# Reading a minibinder's interface with type III pantothenate kinase

The target is type III pantothenate kinase from Azobacteroides pseudotrichonymphae genomovar. CFP2: MYIVIDQGNTILKIGLFEGKAVIKTFQTKEVKQEWFYSILKTYQPQAGILCSTREVSESLLSLLRESLSYFYEFKNNLPLPLSIDYQTPRTLGTDRLAAAVGAWYQKLNNNLLIIDIGTAITIDFVNRKGIYKGGNISLGPAMRLNALHYFTNSLPLISENGNIPIRGYDTETAIRSGVMEGIVHELGSYIEEYEKKENALTFLTGGNTIYFEKRLKGTLFVDKHLVLKGLNEILIYQKKFFKSK

The starting design is a 66-residue minibinder: RRRRRFIIVLEFSSGRKIFYYDDDDDFEFDAKDARLIAADYDDDDDDVVAVYFVDDDGTVRFRRRR

Predicted structure:
Amino acid sequence: MYIVIDQGNTILKIGLFEGKAVIKTFQTKEVKQEWFYSILKTYQPQAGILCSTREVSESLLSLLRESLSYFYEFKNNLPLPLSIDYQTPRTLGTDRLAAAVGAWYQKLNNNLLIIDIGTAITIDFVNRKGIYKGGNISLGPAMRLNALHYFTNSLPLISENGNIPIRGYDTETAIRSGVMEGIVHELGSYIEEYEKKENALTFLTGGNTIYFEKRLKGTLFVDKHLVLKGLNEILIYQKKFFKSK
Amino acid sequence: RRRRRFIIVLEFSSGRKIFYYDDDDDFEFDAKDARLIAADYDDDDDDVVAVYFVDDDGTVRFRRRR
Repeated sequence: MYIVIDQGNTILKIGLFEGKAVIKTFQTKEVKQEWFYSILKTYQPQAGILCSTREVSESLLSLLRESLSYFYEFKNNLPLPLSIDYQTPRTLGTDRLAAAVGAWYQKLNNNLLIIDIGTAITIDFVNRKGIYKGGNISLGPAMRLNALHYFTNSLPLISENGNIPIRGYDTETAIRSGVMEGIVHELGSYIEEYEKKENALTFLTGGNTIYFEKRLKGTLFVDKHLVLKGLNEILIYQKKFFKSK
Repeated sequence: RRRRRFIIVLEFSSGRKIFYYDDDDDFEFDAKDARLIAADYDDDDDDVVAVYFVDDDGTVRFRRRR
């Protein structure tokens, strides 16, 4: 049994894997040592991997290193099952790579577009030869809503939740629909171009994808555990190299 | 005992498909969920015409046409 950990900006997610199968998932907004320790004690994973968008507490790292016979803090410094064609690989987000690996193992030998609708939106491409070719970073829905409020004198902070008409009929719906439909048009254009030019399969992941799943017109592979699955595949791949030595 | 893992497939009148990977351990599924999922994805110019469930080995477990 393996434990995989995705520490995002807002939510930490845990996946427990037996081989390639997801057995259990957990998430929390606030990491408490007792909560984490209880999971490790209950499931007794033998190995683990962690990726993080922010600094990881030393107490958590110590707990993981003490509890696991093998632990990898994913920093893109060991072999990966994908080749990377990116000019700044050291600053490439490890969550983006994990999602790319997850998509690769779901649909081997395909051109892949990977869209993660999180705090930021990421749009990444892997070609059918298993080469990560780079991608784009854009503002997520909440970030766009916050920016409209923060950088103007009079626009209110609007929740993502509520009516999203095709054309706004008051200030609130003008903001919400402008943000949400703007993202639909942006992502729809990426999907259409990559399908047309690359015959790419599109993976969609992130914390709040249901609106976009309904609005986007292409064929979609929707997997909310794509990052966790990618981390598990990276851990399997790394353990193969460690074991062979 | 391992939980069942499956893919929910929405097939649309245009021929496009959405493959929804649902392997969450708290997921409870029944036939009314399939109808509710399909209704959520209908729009003016592209309706869901079938919903079916596929095991991780590719076996179709359930299919409902509309």

The binder's second strand pairs with a target strand, making backbone hydrogen bonds to target L220 and V222. Alongside, the binder's helix meets the target helix that carries I210, E213 and K214. All structures and changes in binding described here come from computation, not experiment. Residues belong to the binder unless marked as the target's.

## D40M

D40, in the helix, only grazes target K214. What does methionine do here? The modelled interaction gets slightly stronger, and D40M is kept. M40 rests against target I210, a hydrophobic neighbour that probably suits it better than aspartate.

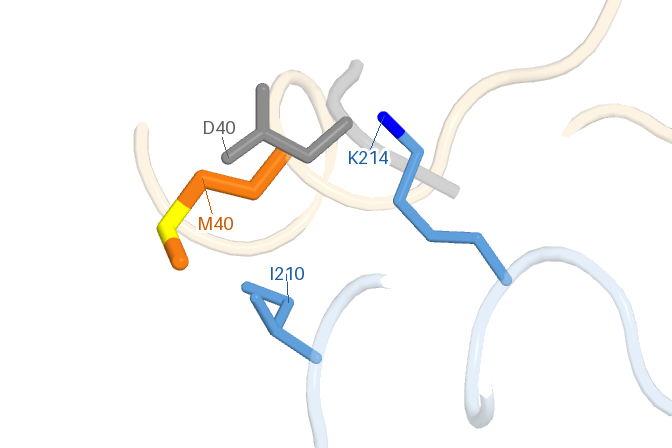
D40M, with the old side chain gray, the new one orange, and target I210 and K214 blue. Each close-up shows one of several predicted models, with close polar atoms joined by dashes; the text follows the consensus of the predictions, so the two can differ.

## Y21S/M40A/Y41F

Y21 lies against target Q106, F221 and D223. M40 and Y41 touch target I210, and Y41 hydrogen-bonds to target E213. What if all three are trimmed? The variant is predicted to be tolerated but is not adopted. S21 loses target Q106 and F221, and A40 loses target I210. F41 spans target I210, E213 and K214 while Y20 takes over the hydrogen bond, which may compensate.

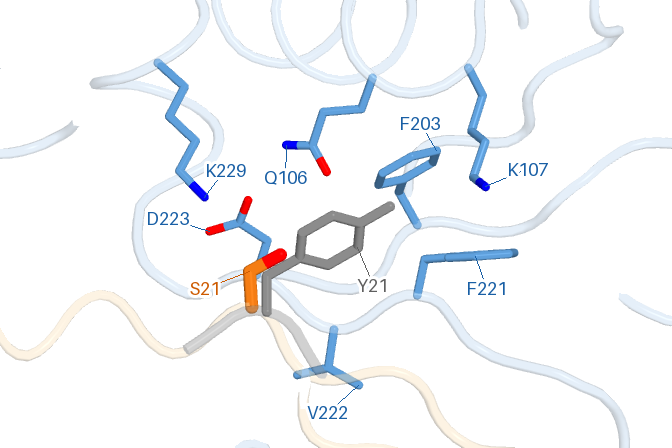
Y21S among target residues including Q106, F221 and D223.

## Y41F

Y41 touches target I210 and hydrogen-bonds to target E213. Does removing only its hydroxyl matter? The modelled interaction is about the same, so tyrosine stays. F41 leans on target K214 instead, and Y20 bonds to target E213, perhaps making an even trade.

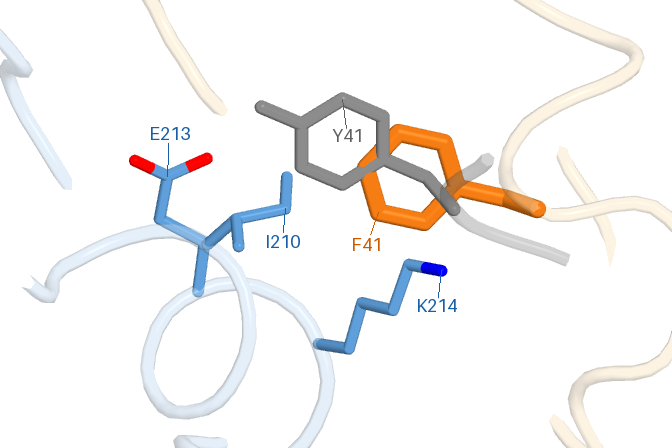
Y41F beside target I210, E213 and K214.

## K17R/D25Y

In the second strand, K17 pairs with the backbone of target L220, and D25 brushes target I23. How do arginine and tyrosine fare? The variant is slightly superior by the score and becomes the best design so far. R17 keeps the same backbone bond and Y25 finds no lasting partner, so the contacts do not explain the gain.

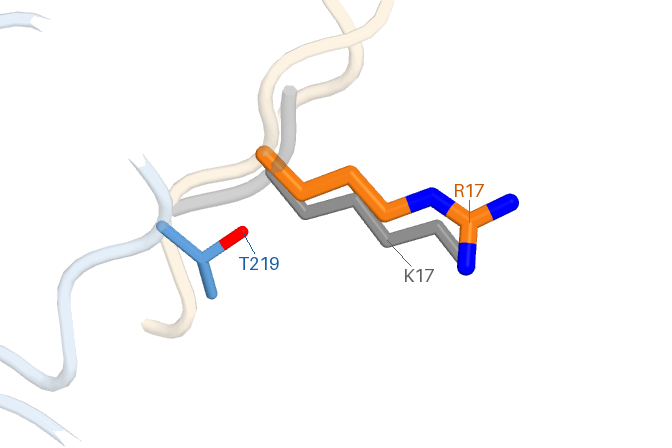
K17R near target T219.

## Y21S/I37L/Y41F

Y21 covers target Q106, F221 and D223, helix residue I37 has no regular contact, and Y41 meets target I210 and E213. What follows from replacing them together? The modelled interaction hardly changes, and the variant is set aside. S21 gives up target F221 but hydrogen-bonds to target Q106, L37 skims target I210, and F41 adds target K214. Gains and losses may cancel.

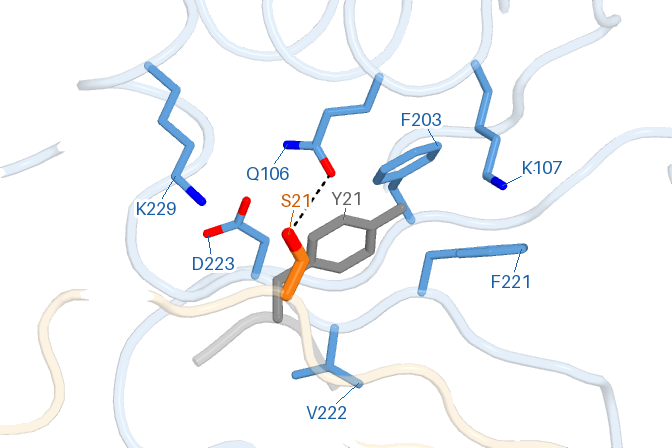
Y21S with target Q106, F221, D223 and their neighbours.

## R16Y/F19E

R16 hydrogen-bonds to the backbone of target E213 and K214. F19 lies on target T219 and F221, in the middle of the strand pairing. What do tyrosine and glutamate bring? The modelled interaction gets far weaker, and both are rejected. The binder can no longer be placed reliably, so no new contacts can be read. Losing the arginine's hydrogen bonds or putting a charge against an aromatic ring could each be responsible.

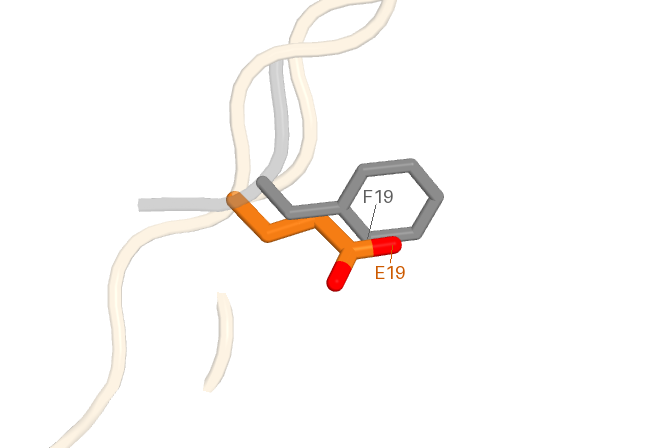
F19E, with the old binder laid onto the new pose and no target residue close enough to draw.

## V9I/R17K/D44T

V9 in the first strand and D44 in a loop have no stable target contacts, while R17 pairs with target L220. How does this trio of replacements perform? It is predicted to be advantageous and is carried forward. I9 makes no steady contact, K17 keeps the backbone bond, and T44 reaches target K214. Y20 also engages target E213 as Y41 leaves it. These shifts may help, though no single replacement can take the credit.

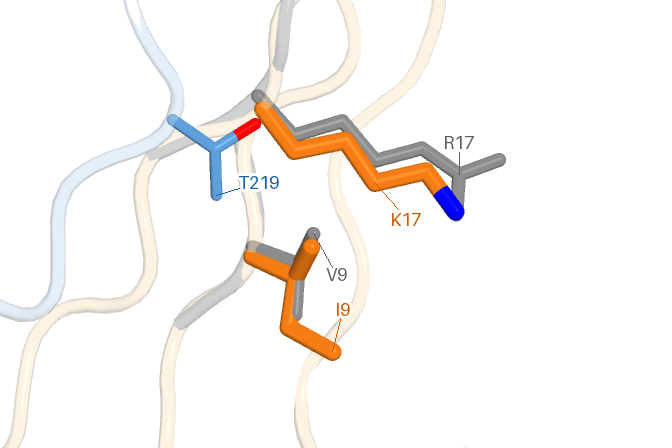
R17K and V9I, with target T219.

## D23Y

D23 touches target V22 and H225 and forms a salt bridge with target K229, but sits near the like charge of target D223. How does an uncharged ring compare? It is inferior by the score, so aspartate stays. Y23 holds no steady contact, suggesting that the salt bridge and packing outweigh the repulsion.

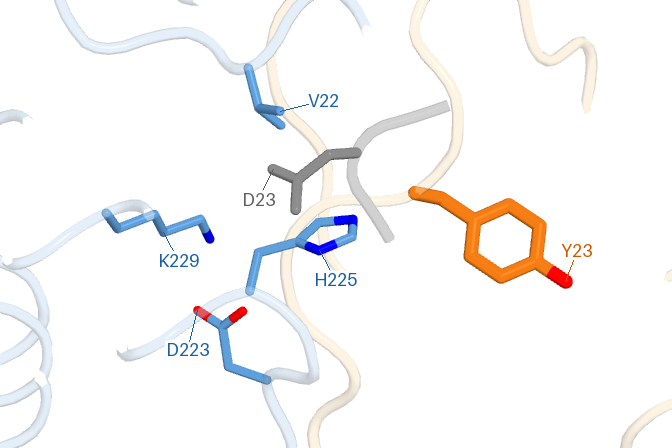
D23Y near target V22, D223, H225 and K229.

## Y25D

Y25 has no lasting partner on the target. What happens when aspartate returns? The replacement is predicted to be tolerated, with no clear gain, and Y25 remains. D25 is equally unengaged, which probably explains the indifference.

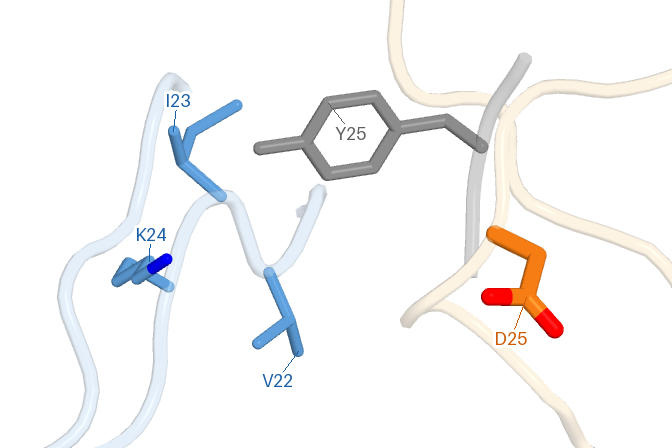
Y25D beside target V22, I23 and K24.

## Y41F after V9I/R17K/D44T

In the best design so far, Y41 touches only target K214. What does phenylalanine do in this setting? The modelled interaction gets stronger, and Y41F is kept. F41 settles across target I210, E213 and K214. With Y20 already bonded to target E213, removing the hydroxyl costs no interface hydrogen bond and may let the ring sit more snugly. The same replacement was neutral earlier, so its value depends on its surroundings.

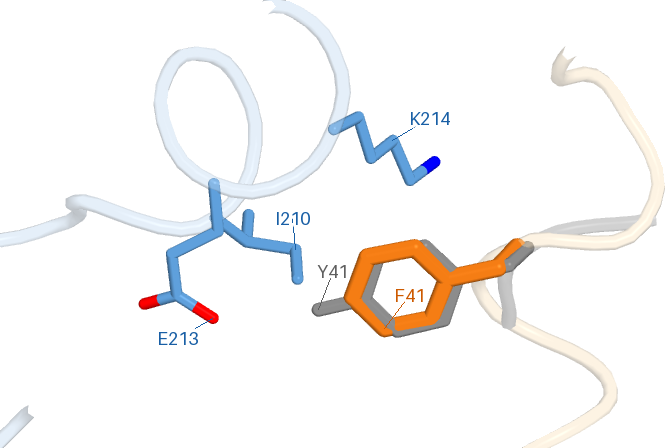
Y41F with target I210, E213 and K214.

## Y21P/M40F/F41Y

Y21 covers target Q106, F221 and D223 and pairs with the backbone of target V222. M40 and F41 share target I210 and K214. What comes of a proline in the strand and larger side chains on the helix? The variant is predicted to be severely damaging and is discarded. P21 loses the backbone bond and target F221, F40 stays on the target helix, and Y41 retains only target K214. Proline has no amide hydrogen and fits strands poorly, making it a plausible cause, but it is not tested alone.

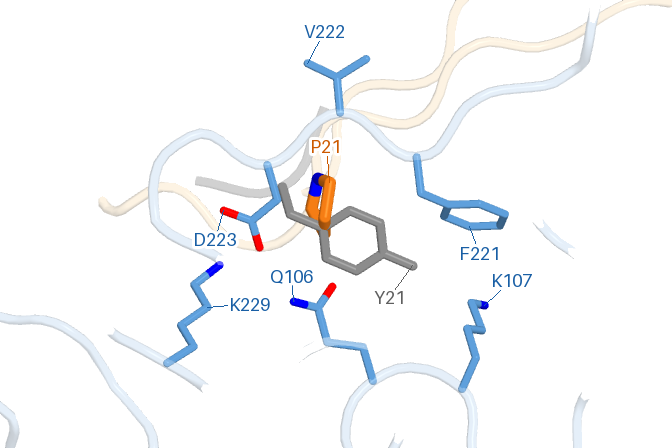
Y21P near target Q106, F221, V222 and D223.

## Y21S

Y21 still lies on target Q106, F221 and D223. What does serine do by itself? The modelled interaction gets weaker, so tyrosine stays. S21 preserves the backbone pairing and hydrogen-bonds to target Q106, but no longer reaches target F221. That packing probably matters, and accompanying replacements may have masked its loss in the earlier serine variants.

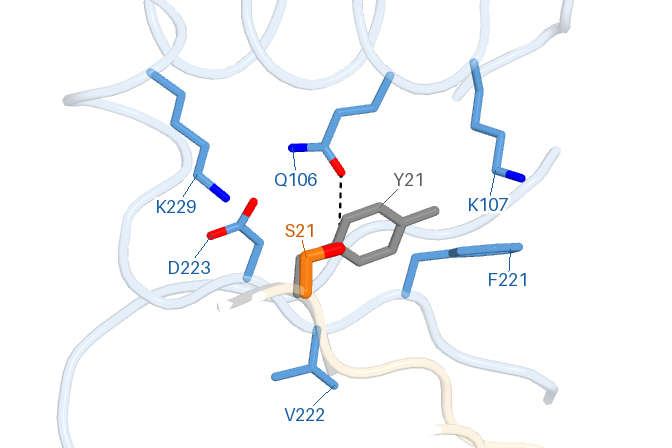
Y21S beside target Q106, F221, V222 and D223.

## R3Y/R5S/Y21S

In the first strand, R3 touches target I23 and R5 touches target A21, while Y21 holds its usual patch around target F221. How does changing all three work out? The variant is inferior by the score and is dropped. Y3 and S5 make no stable contacts, and S21 loses target Q106 and F221. Given its effect alone, Y21S could account for the decline.

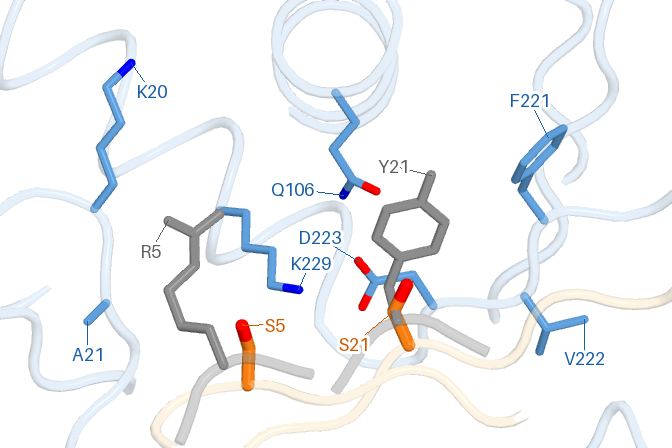
Y21S and R5S, with target residues including A21, Q106 and F221.

## L36A

L36 sits in the helix without a steady target contact. Does shortening it make a difference? The modelled interaction is essentially unchanged, and leucine is retained. A36 also makes no contact, so this position probably contributes little to the interface.

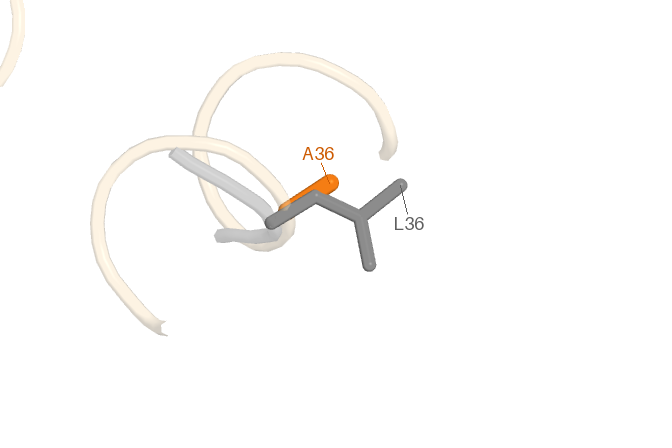
L36A, with no target residue near enough to draw.

## R3Y

R3 rests on target I23. What if it alone becomes tyrosine? The variant is level by the score and is not taken up. Y3 touches the same residue, suggesting that this contact needs no positive charge.

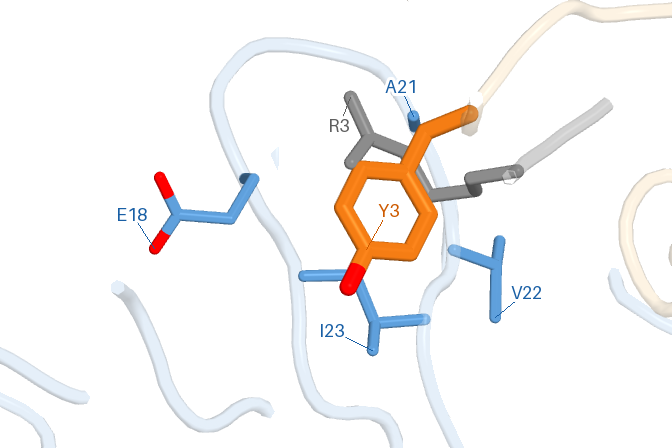
R3Y near target E18, A21, V22 and I23.

## R5S/Y21I/Y25D

R5 touches target A21, Y21 covers target Q106, F221 and D223, and Y25 just reaches target I23. How do serine, isoleucine and aspartate compare? Together they are predicted to be tolerated, and the best design so far stands. S5 and D25 have no steady contacts, but I21 keeps all the tyrosine's partners. Hydrophobic bulk reaching target F221 may therefore matter more than an aromatic ring.

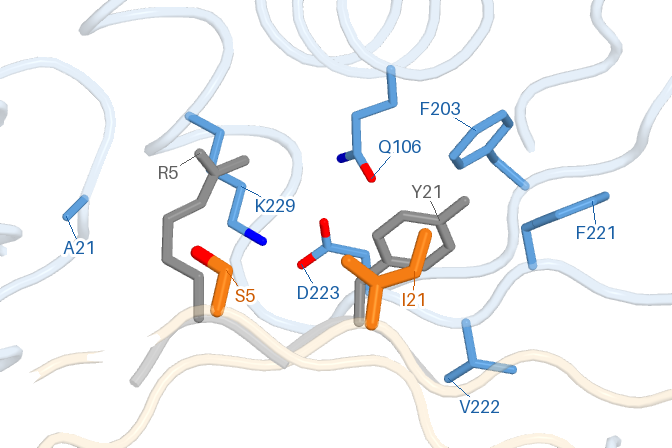
Y21I and R5S, with target residues including A21, Q106, F221 and D223.

## The design with V9I/D25Y/D40M/Y41F/D44T

The overall best design is far superior to the start by the score, and its interface is predicted with moderate confidence. Its sequence is: RRRRRFIIILEFSSGRKIFYYDDDYDFEFDAKDARLIAAMFDDTDDDVVAVYFVDDDGTVRFRRRR

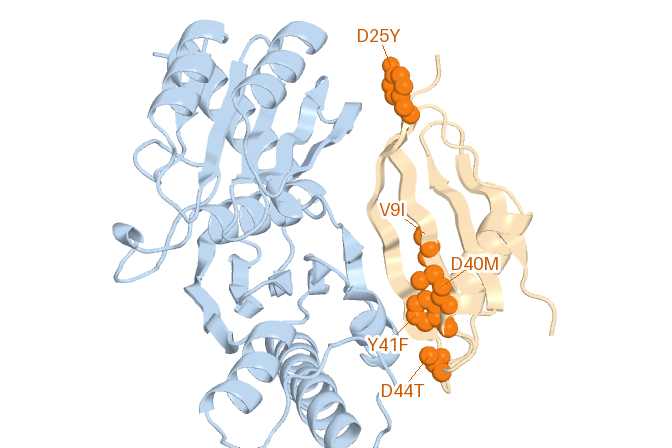
The final complex, with the target pale blue, the binder pale orange, and side chains that differ from the start as orange spheres.

## What this target wants

The predictions favor an unbroken binder strand whose positions 17, 19 and 21 pair with the backbone of target L220 and V222. Lysine and arginine both preserve that pairing at 17. Hydrophobic side chains cover target F221: phenylalanine at 19, and tyrosine or perhaps isoleucine at 21. Around them, R16 bonds to the backbone of the target loop from L216 to G218, Y20 bonds to target E213, and D23 forms a salt bridge with target K229.

On the binder's helix, the predictions favor nonpolar side chains against target I210: methionine at 40, and phenylalanine at 41 in a setting where Y20 already holds target E213. Positions 3, 25 and 36 appear more forgiving.

The models argue against serine at 21 and against trading D23 for tyrosine. Proline at 21 and the R16Y/F19E pair are also best avoided, although their large predicted losses come from variants with several replacements.